# Reading a minibinder's interface with a YqcC-like protein

The target was a YqcC-like domain-containing protein from Gammaproteobacteria, or possibly just one domain of it.

Target sequence: MADINQRALALMGQIEMEMRLHRLWADTAPSDQALASVEPFAVDTLSFEQWVQFIYLPKLKVMLTLGQAPSNVCVCPMAEESWRHHGERLNPLLDLVADLDELLSGKRVRE

The starting binder was a 90-residue miniprotein: SIEKELKKIDKLIDEVADVVKDNFKKGRIPSGEALGVALAGNAAPGQMSKEPQELAKAPKSPKEQKKWLKTLKAYLRPFLLALLKKRLAQ

Predicted complex (target, then binder):
């Protein structure tokens, strides 16, 4: 049980490092209004990388800390579609997102 | 081509549904909190958009699971199209 949480947190840290490397990690948070979106992936107010940084990873961290690791998480297809214009240089980042999906949900979707 | 991009989106939707279907076979039924993290993103625990709330009720029978998966696919497609539009605008 604790092993899965530690592994998820390690993958999340590696995702942050790759996002920083590729300048997808912001220094400044979006507005409170943008963060209050009720649409999936905050598609109406945030870029996908903003959603990852300011919504997905913080909420996942809270859930893992509470011992409530989610299942049926499948984020990688959204990442692939959102970041396709970056080409193959983001493949290590996409692989990490897929690995996190697989750890939490047992299976991953990766092109 | 736009047709090629749309085909990729439909394939991705089917693959996401296959992950959920595999978890149904393993007895891992989606919960609203877990699905809310994956789909809705920013809501407080227990708060979701209308569509994630409709998906929050765990399907218990094979018939309910099939309907749940159909609803999930219909819900994901507009969001993948929105992501495609954002990418093409860049």
């Amino acid at each position: 049980m604790a092993d899965i949480n530690q592994r998820a947190l390690a993958l999340m840290g590696q995702i942050e490092m790759e996002m920083r490397l590729h300048r997808l990690w912001a220094d400044t948070a979006p507005s409170d209004q943008a963060l209050a979106s009720v649409e999936p992936f905050a598609v109406d107010t945030l870029s996908f990388e903003q959603w990852v940084q300011f919504i997905y990873l913080p909420k996942l961290k809270v859930m893992l800390t509470l011992g409530q690791a989610p299942s049926n998480v499948c984020v990688c297809p959204m990442a692939e579609e959102s970041w396709r214009h970056h080409g193959e240089r983001l493949n290590p980042l996409l692989d990490l997102v897929a690995d996190l999906d697989e750890l939490l949900s047992g299976k991953r979707v990766r092109e | 081509s736009i047709e090629k991009e749309l085909k990729k989106i439909d394939k991705l939707i089917d693959e996401v549904a296959d992950v959920v279907k595999d978890n149904f076979k393993k007895g891992r039924i989606p919960s609203g909190e877990a699905l809310g993290v994956a789909l809705a993103g920013n809501a407080a625990p227990g708060q979701m958009s209308k569509e994630p709330q409709e998906l929050a009720k765990a399907p218990k029978s094979p018939k309910e699971q099939k309907k749940w998966l159909k609803t999930l696919k219909a819900y994901l497609r507009p969001f993948l199209l929105a992501l495609l539009k954002k990418r093409l605008a860049q």

The site spanned both helices and loops of the target. It offered nonpolar side chains such as Phe41, Met63 and Met78, alongside charged ones such as Glu39, Glu81 and Lys107.

All structures and binding changes here came from a computational model that assessed predicted interfaces, and none was measured. Each mutant was built on the best design so far, the incumbent, and compared with it. The first incumbent, the starting binder, could not be placed on the target with confidence.

## 1. V16Y

V16Y was predicted to leave binding about as it was. Neither valine nor the larger, aromatic tyrosine at this spot in the binder's first helix gave a reliable complex, so there were no contacts to compare. Val16 stayed.

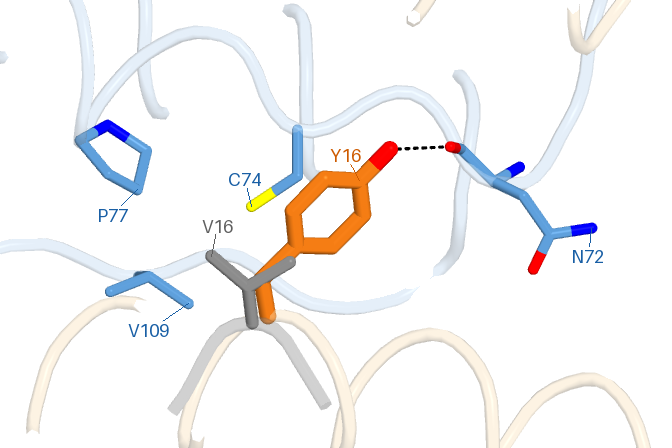
V16Y, with the old side chain in gray, the new one in orange, and target residues Asn72, Cys74, Pro77 and Val109 in blue. Dashes in these pictures mark polar contacts in a single prediction; only those that persist from model to model count as bonds in the text.

## 2. V19H, N23Q, A34W and G41I

In predicted binding, the mutant combining V19H, N23Q, A34W and G41I was impaired. The replacements added bulk to the binder's first helix, second helix and a loop. With no dependable placement before or after, the decline could not be traced to any one of them, and all were dropped.

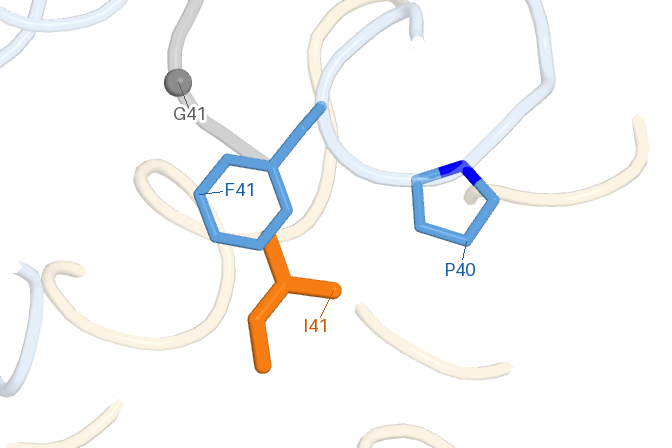
G41I near target Pro40 and Phe41, with the old binder laid onto the new pose.

## 3. E15K

E15K boosted predicted affinity for the target. Reversing this charge in the first helix gave the binder a credible placement, in which its Lys15 rested against target Val109. Lysine's long hydrocarbon stem can suit a nonpolar neighbor, although removing the negative charge may also have mattered. This mutant became the incumbent.

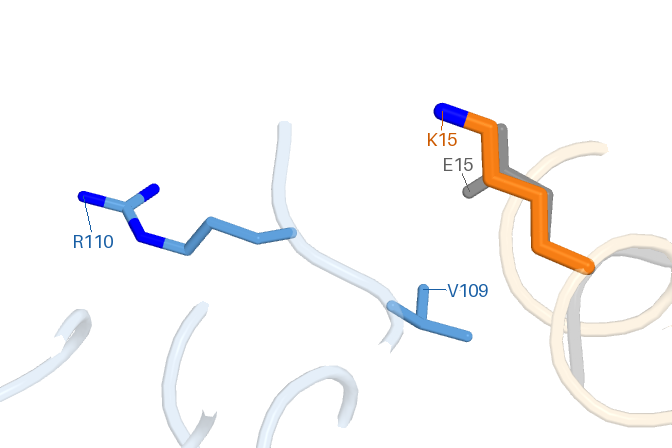
E15K beside target Val109 and Arg110.

## 4. L12I

With L12I, binding was expected to improve. In the binder's first helix, Leu12 had touched target Pro77 and Glu111, whereas isoleucine kept only Pro77. Farther along, binder Val20 and Asn23 settled against target Asn72, and the backbone of binder Arg28 hydrogen-bonded to it, though Arg28 lost a bond to target Ser105.

Isoleucine branches closer to the backbone than leucine, so it may have helped by changing how the helix sat. L12I was carried forward.

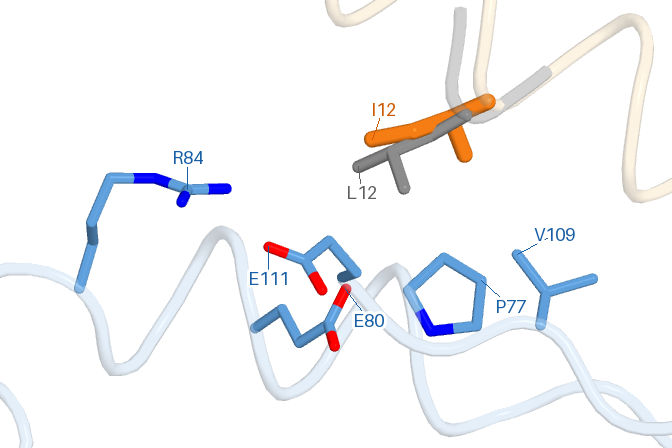
L12I among target Pro77, Glu80, Arg84, Val109 and Glu111.

## 5. K8R

The K8R mutant's affinity was estimated to be higher than the incumbent's. Lys8, in the binder's first helix, had been close to the similarly charged target Arg84. Arginine kept that charge but also lay against Arg84, plausibly because the flat ends of two arginines can stack despite their repulsion.

Binder Val16, Val19 and Phe79 also picked up contacts with target Met78, Cys74 and Glu39, respectively. K8R was kept.

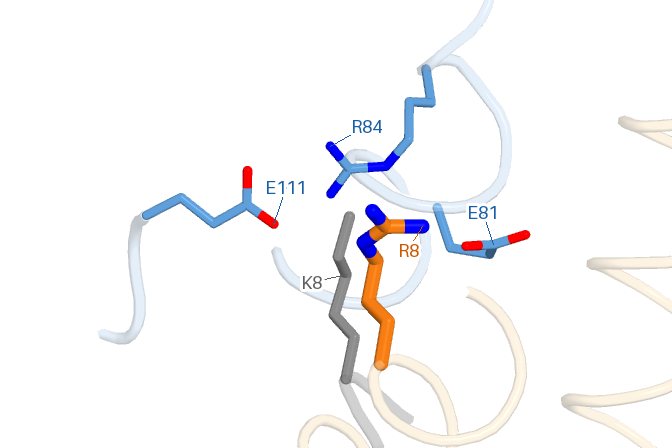
K8R with target Glu81, Arg84 and Glu111.

## 6. F79K

The computed effect of F79K was to weaken binding. Phe79, in the binder's fourth helix, had lain against target Glu39 and Pro40. Lysine reached both and added a salt bridge to Glu39, while nearby binder Ala82 lost touch with target Val43.

The new charge pair apparently could not make up for losing a broad aromatic surface. Phe79 was retained.

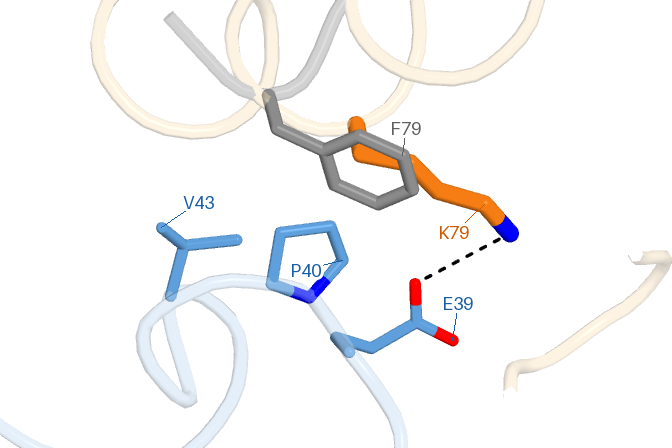
F79K next to target Glu39, Pro40 and Val43.

## 7. R87M

As modelled, the R87M mutant's binding was severely impaired. Arg87, near the end of the binder's fourth helix, had formed a salt bridge with target Glu81, hydrogen-bonded to its backbone, and touched target Arg84 and His85. Methionine merely leaned on Glu81.

Methionine is long and flexible, but it has neither a charge nor a side-chain hydrogen-bond donor, which probably explained the large loss. Arg87 stayed.

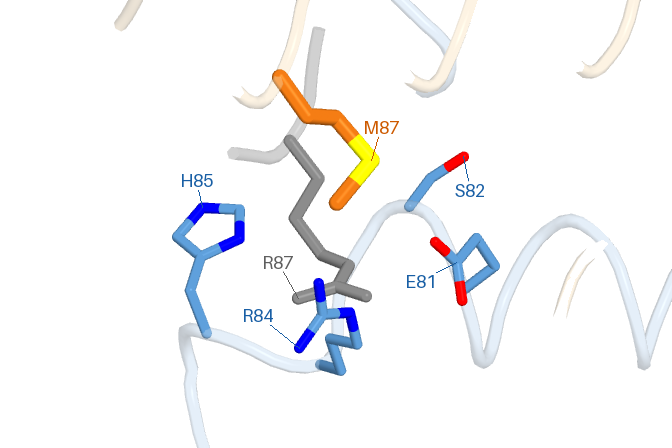
R87M with target Glu81, Ser82, Arg84 and His85.

## 8. K26Q

K26Q compromised predicted affinity. Lys26, at the end of the binder's first helix, had only grazed target Ser105 and Gly106, and glutamine made no lasting contact. Elsewhere, the contacts that binder Val16, Val19 and Phe79 had gained with K8R disappeared, while others formed at target Asn72. The local contacts did not explain the result, and the incumbent stood.

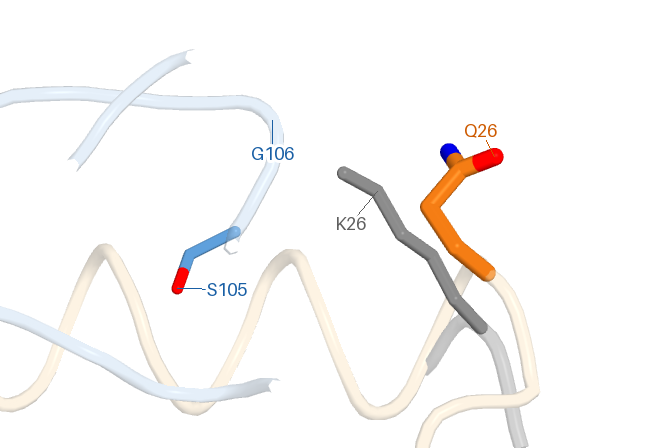
K26Q near target Ser105 and Gly106.

## 9. S49P

With S49P in place, binding was expected to suffer. Ser49, in a binder loop, had touched target Val38 and Glu39 and shared a backbone-to-backbone hydrogen bond with Val38. Proline held none of these.

Proline lacks a backbone NH and restricts the shape of the chain, and either property could have undone the pairing. The replacement was rejected.

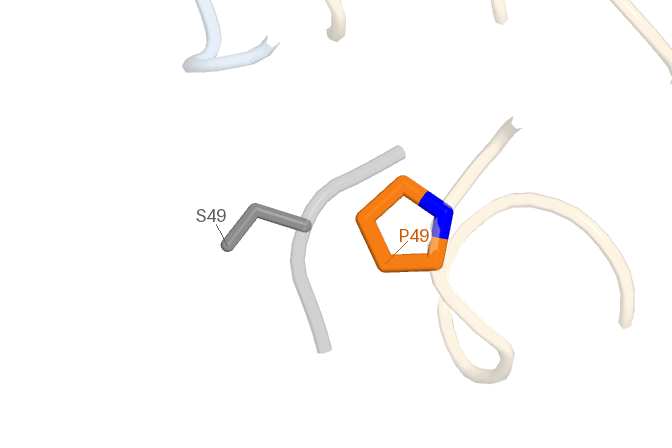
S49P, with the old binder laid onto the new pose and no target residue close enough to draw.

## 10. D18K

The D18K mutant's affinity was estimated to be far below the incumbent's. Asp18, in the binder's first helix, had made only glancing contact with target Lys107, and lysine found no steady partner. Binder Ile9, Val16 and Val19 lost contacts along the same helix.

Putting a positive charge near Lys107 may have pushed that helix away, though so faint an original contact left the explanation uncertain. Asp18 remained.

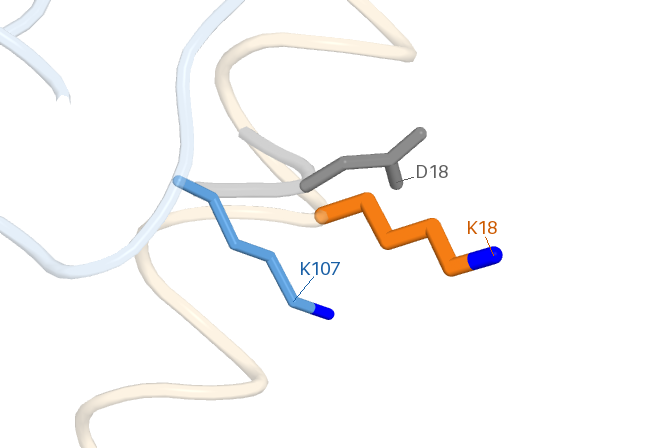
D18K beside target Lys107.

## 11. I29F, N42A, L83Q and K86E

Together, I29F, N42A, L83Q and K86E were predicted to weaken binding sharply, and the mutant could no longer be placed reliably. In the binder's loops, Ile29 had brushed target Asn72, and Asn42 had hydrogen-bonded to the backbone of target Leu35. In its fourth helix, Leu83 had nestled against target Val43 and Met78, while Lys86 bonded to the target backbone at Val43 and Leu46.

Removing hydrogen-bond donors and making a nonpolar contact polar could both have hurt, but no single cause was isolated. None of the replacements was kept.

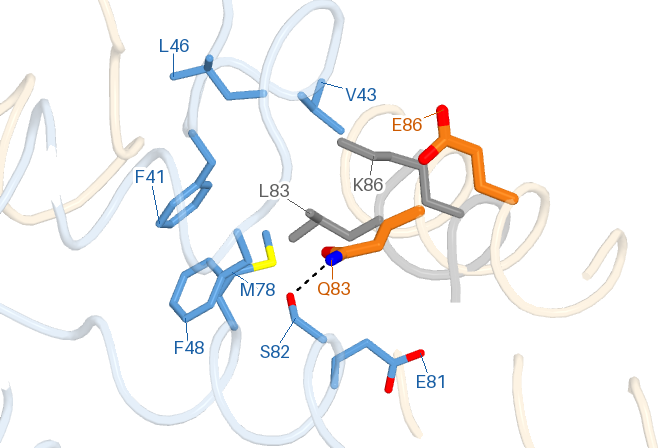
L83Q and K86E with target residues including Val43, Leu46 and Met78.

## 12. P78K

Binding-wise, the P78K mutant was predicted to be improved. Pro78, in the binder's fourth helix, had no consistent contact with the target. Lysine formed a salt bridge with target Glu39 and lay along Pro40. Contacts on the first helix also shifted, with binder Glu5 pairing with target Arg84.

Unlike F79K, this replacement reached Glu39 without giving up the aromatic ring, and removing a proline may also have steadied the helix. It joined the incumbent.

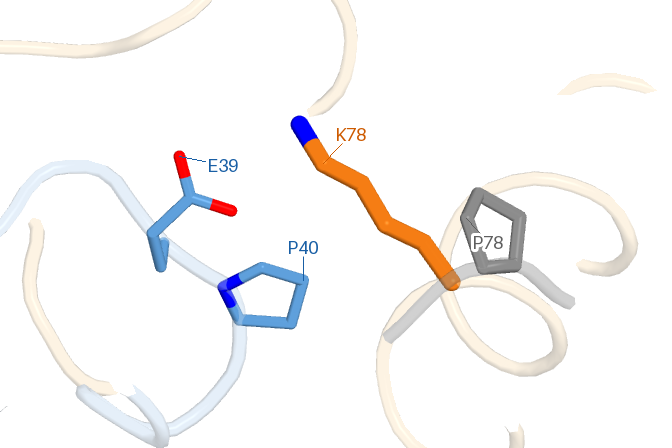
P78K with target Glu39 and Pro40.

## 13. A82I

A82I left computed affinity essentially unchanged. At this position in the binder's fourth helix, alanine and isoleucine both touched target Val43. The extra bulk found no new partner, which probably explained the tie, and Ala82 stayed.

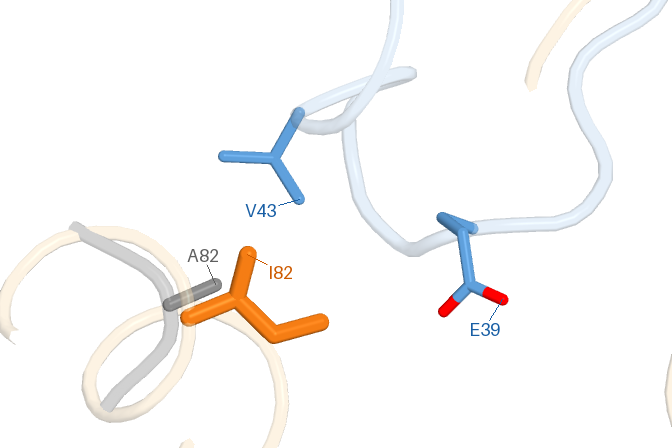
A82I near target Glu39 and Val43.

## 14. A40Q, A43V, L80I and L83F

With A40Q, A43V, L80I and L83F, binding was expected to be badly compromised. In the binder's fourth helix, Leu80 and Leu83 had both touched target Glu81. Ile80 kept only target Met78, and Phe83 left Glu81 and Ser82 for target Phe41, Val43, Phe48 and Met78. Binder Gln40, in the second helix, made no stable contact, while the binder's loop residue Val43 reached target Val38.

The salt bridge from binder Glu5 to target Arg84 also vanished. The new nonpolar contacts seemingly failed to offset the losses around Glu81 and Arg84, although no replacement could be blamed alone. The set was discarded.

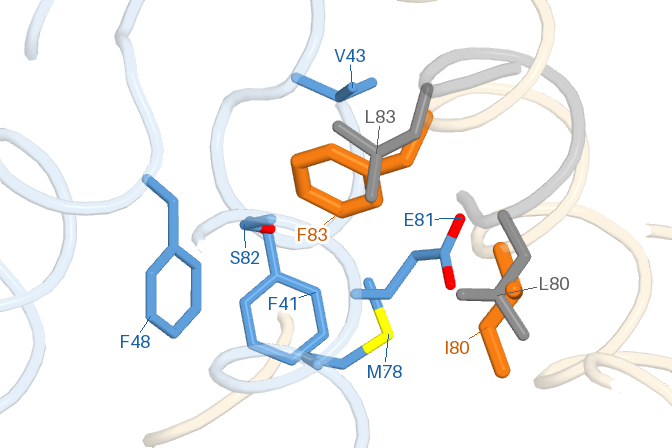
L83F and L80I among target Phe41, Val43, Phe48, Met78, Glu81 and Ser82.

## 15. N42Q

The N42Q mutant's affinity was estimated to be close to the incumbent's. By this stage, the binder's loop residue Asn42 only skimmed target Leu35, Ile55 and Lys59, and glutamine skimmed just Ile55. Lengthening a lightly engaged amide apparently mattered little, so Asn42 was retained.

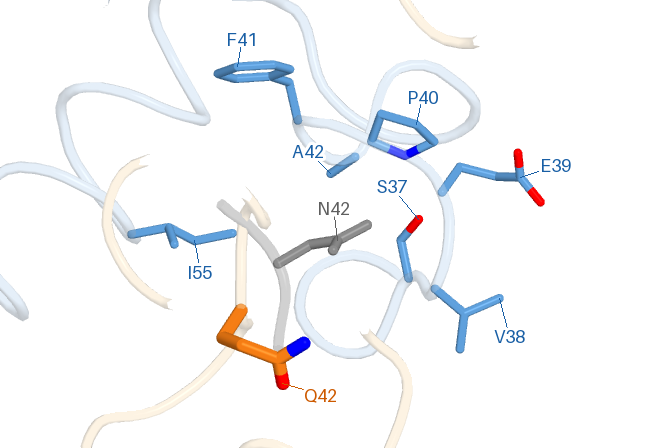
N42Q with target Ile55 and the stretch from Ser37 to Ala42.

## 16. E33Q, A38L, A40L and P52Q

The modelled effect of E33Q, A38L, A40L and P52Q was to strengthen binding. In the binder's second helix, Ala38 had scarcely reached target Trp51, whereas Leu38 fitted against target Tyr56, Lys59, Leu60, Met63 and Pro70. In the third helix, Gln52 replaced an unengaged proline, touching target Val38 and hydrogen-bonding to its backbone. Binder positions 33 and 40 lost their faint contacts.

A leucine on a largely nonpolar patch and a new hydrogen bond were both plausible contributors, but neither was tested alone. The whole set was carried forward.

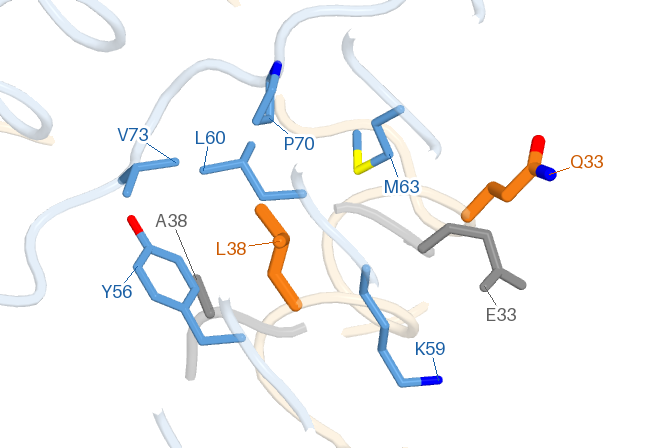
A38L and E33Q with target Tyr56, Lys59, Leu60, Met63, Pro70 and Val73, with the old binder laid onto the new pose.

## 17. A34L

In predicted binding, the A34L mutant was about unchanged. Ala34, in the binder's second helix, had lightly touched target Pro70, and leucine rested on target Met63 instead. Meanwhile, binder Leu39 lost target Phe41, and binder Asn42 lost a backbone hydrogen bond with target Leu35. The gain and losses may have cancelled out, and Ala34 stayed.

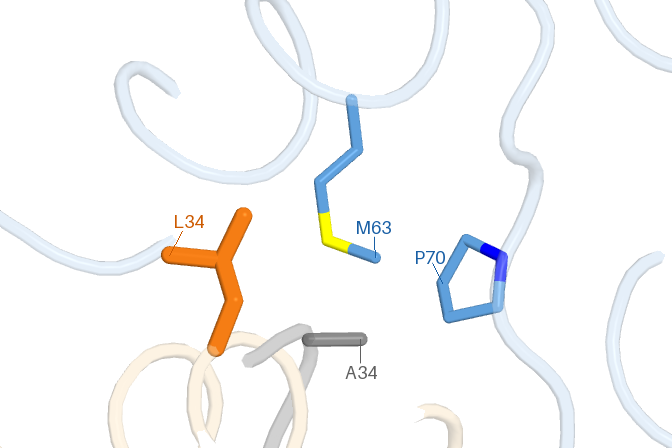
A34L beside target Met63 and Pro70.

## What this target wants from a binder

The best design was mutant 16, which carried K8R, L12I, E15K, E33Q, A38L, A40L, P52Q and P78K. It had a confidently modelled interface and was predicted to bind far better than the start.

Final sequence: SIEKELKRIDKIIDKVADVVKDNFKKGRIPSGQALGVLLLGNAAPGQMSKEQQELAKAPKSPKEQKKWLKTLKAYLRKFLLALLKKRLAQ

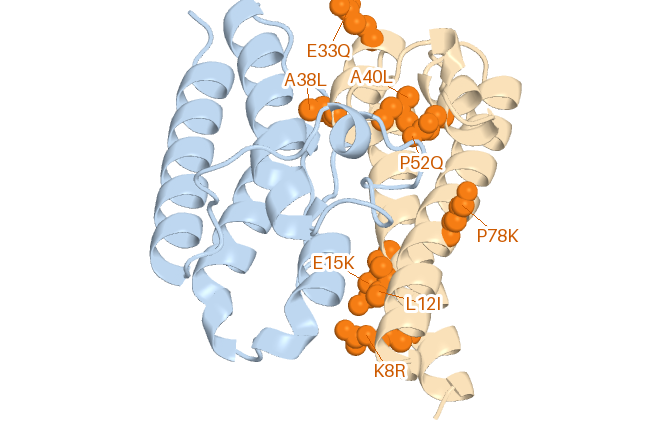
The final complex, with the target in pale blue, the binder in pale orange, and side chains that differ from the start as orange spheres.

On the binder's first helix, the predictions favored arginine at 8 against target Glu81 and Arg84, isoleucine at 12, and lysine at 15 against target Val109. They also favored keeping Asp18 and Lys26, despite their faint contacts.

On the fourth helix, they favored lysine at 78 for target Glu39, next to an aromatic ring at 79 that finally covered target Pro40, Phe41, Val43, Phe48 and Met78. Binder Leu80 and Leu83 supplied packing at target Glu81, and binder Lys86 donated a hydrogen bond to the target backbone. Arginine was strongly preferred to methionine at binder position 87, although its salt bridge was absent from the final model.

Between those helices, the favored design set Leu38 on the target's nonpolar patch around Leu60 and Met63, and bonded Gln52 to the backbone of target Val38, though these were supported only as part of a group.

The predictions argued against lysine at binder positions 18 and 79, proline at 49, and the combined replacements that disturbed Leu80, Leu83 or Lys86. Extra bulk at 34, 42 or 82 brought no predicted benefit.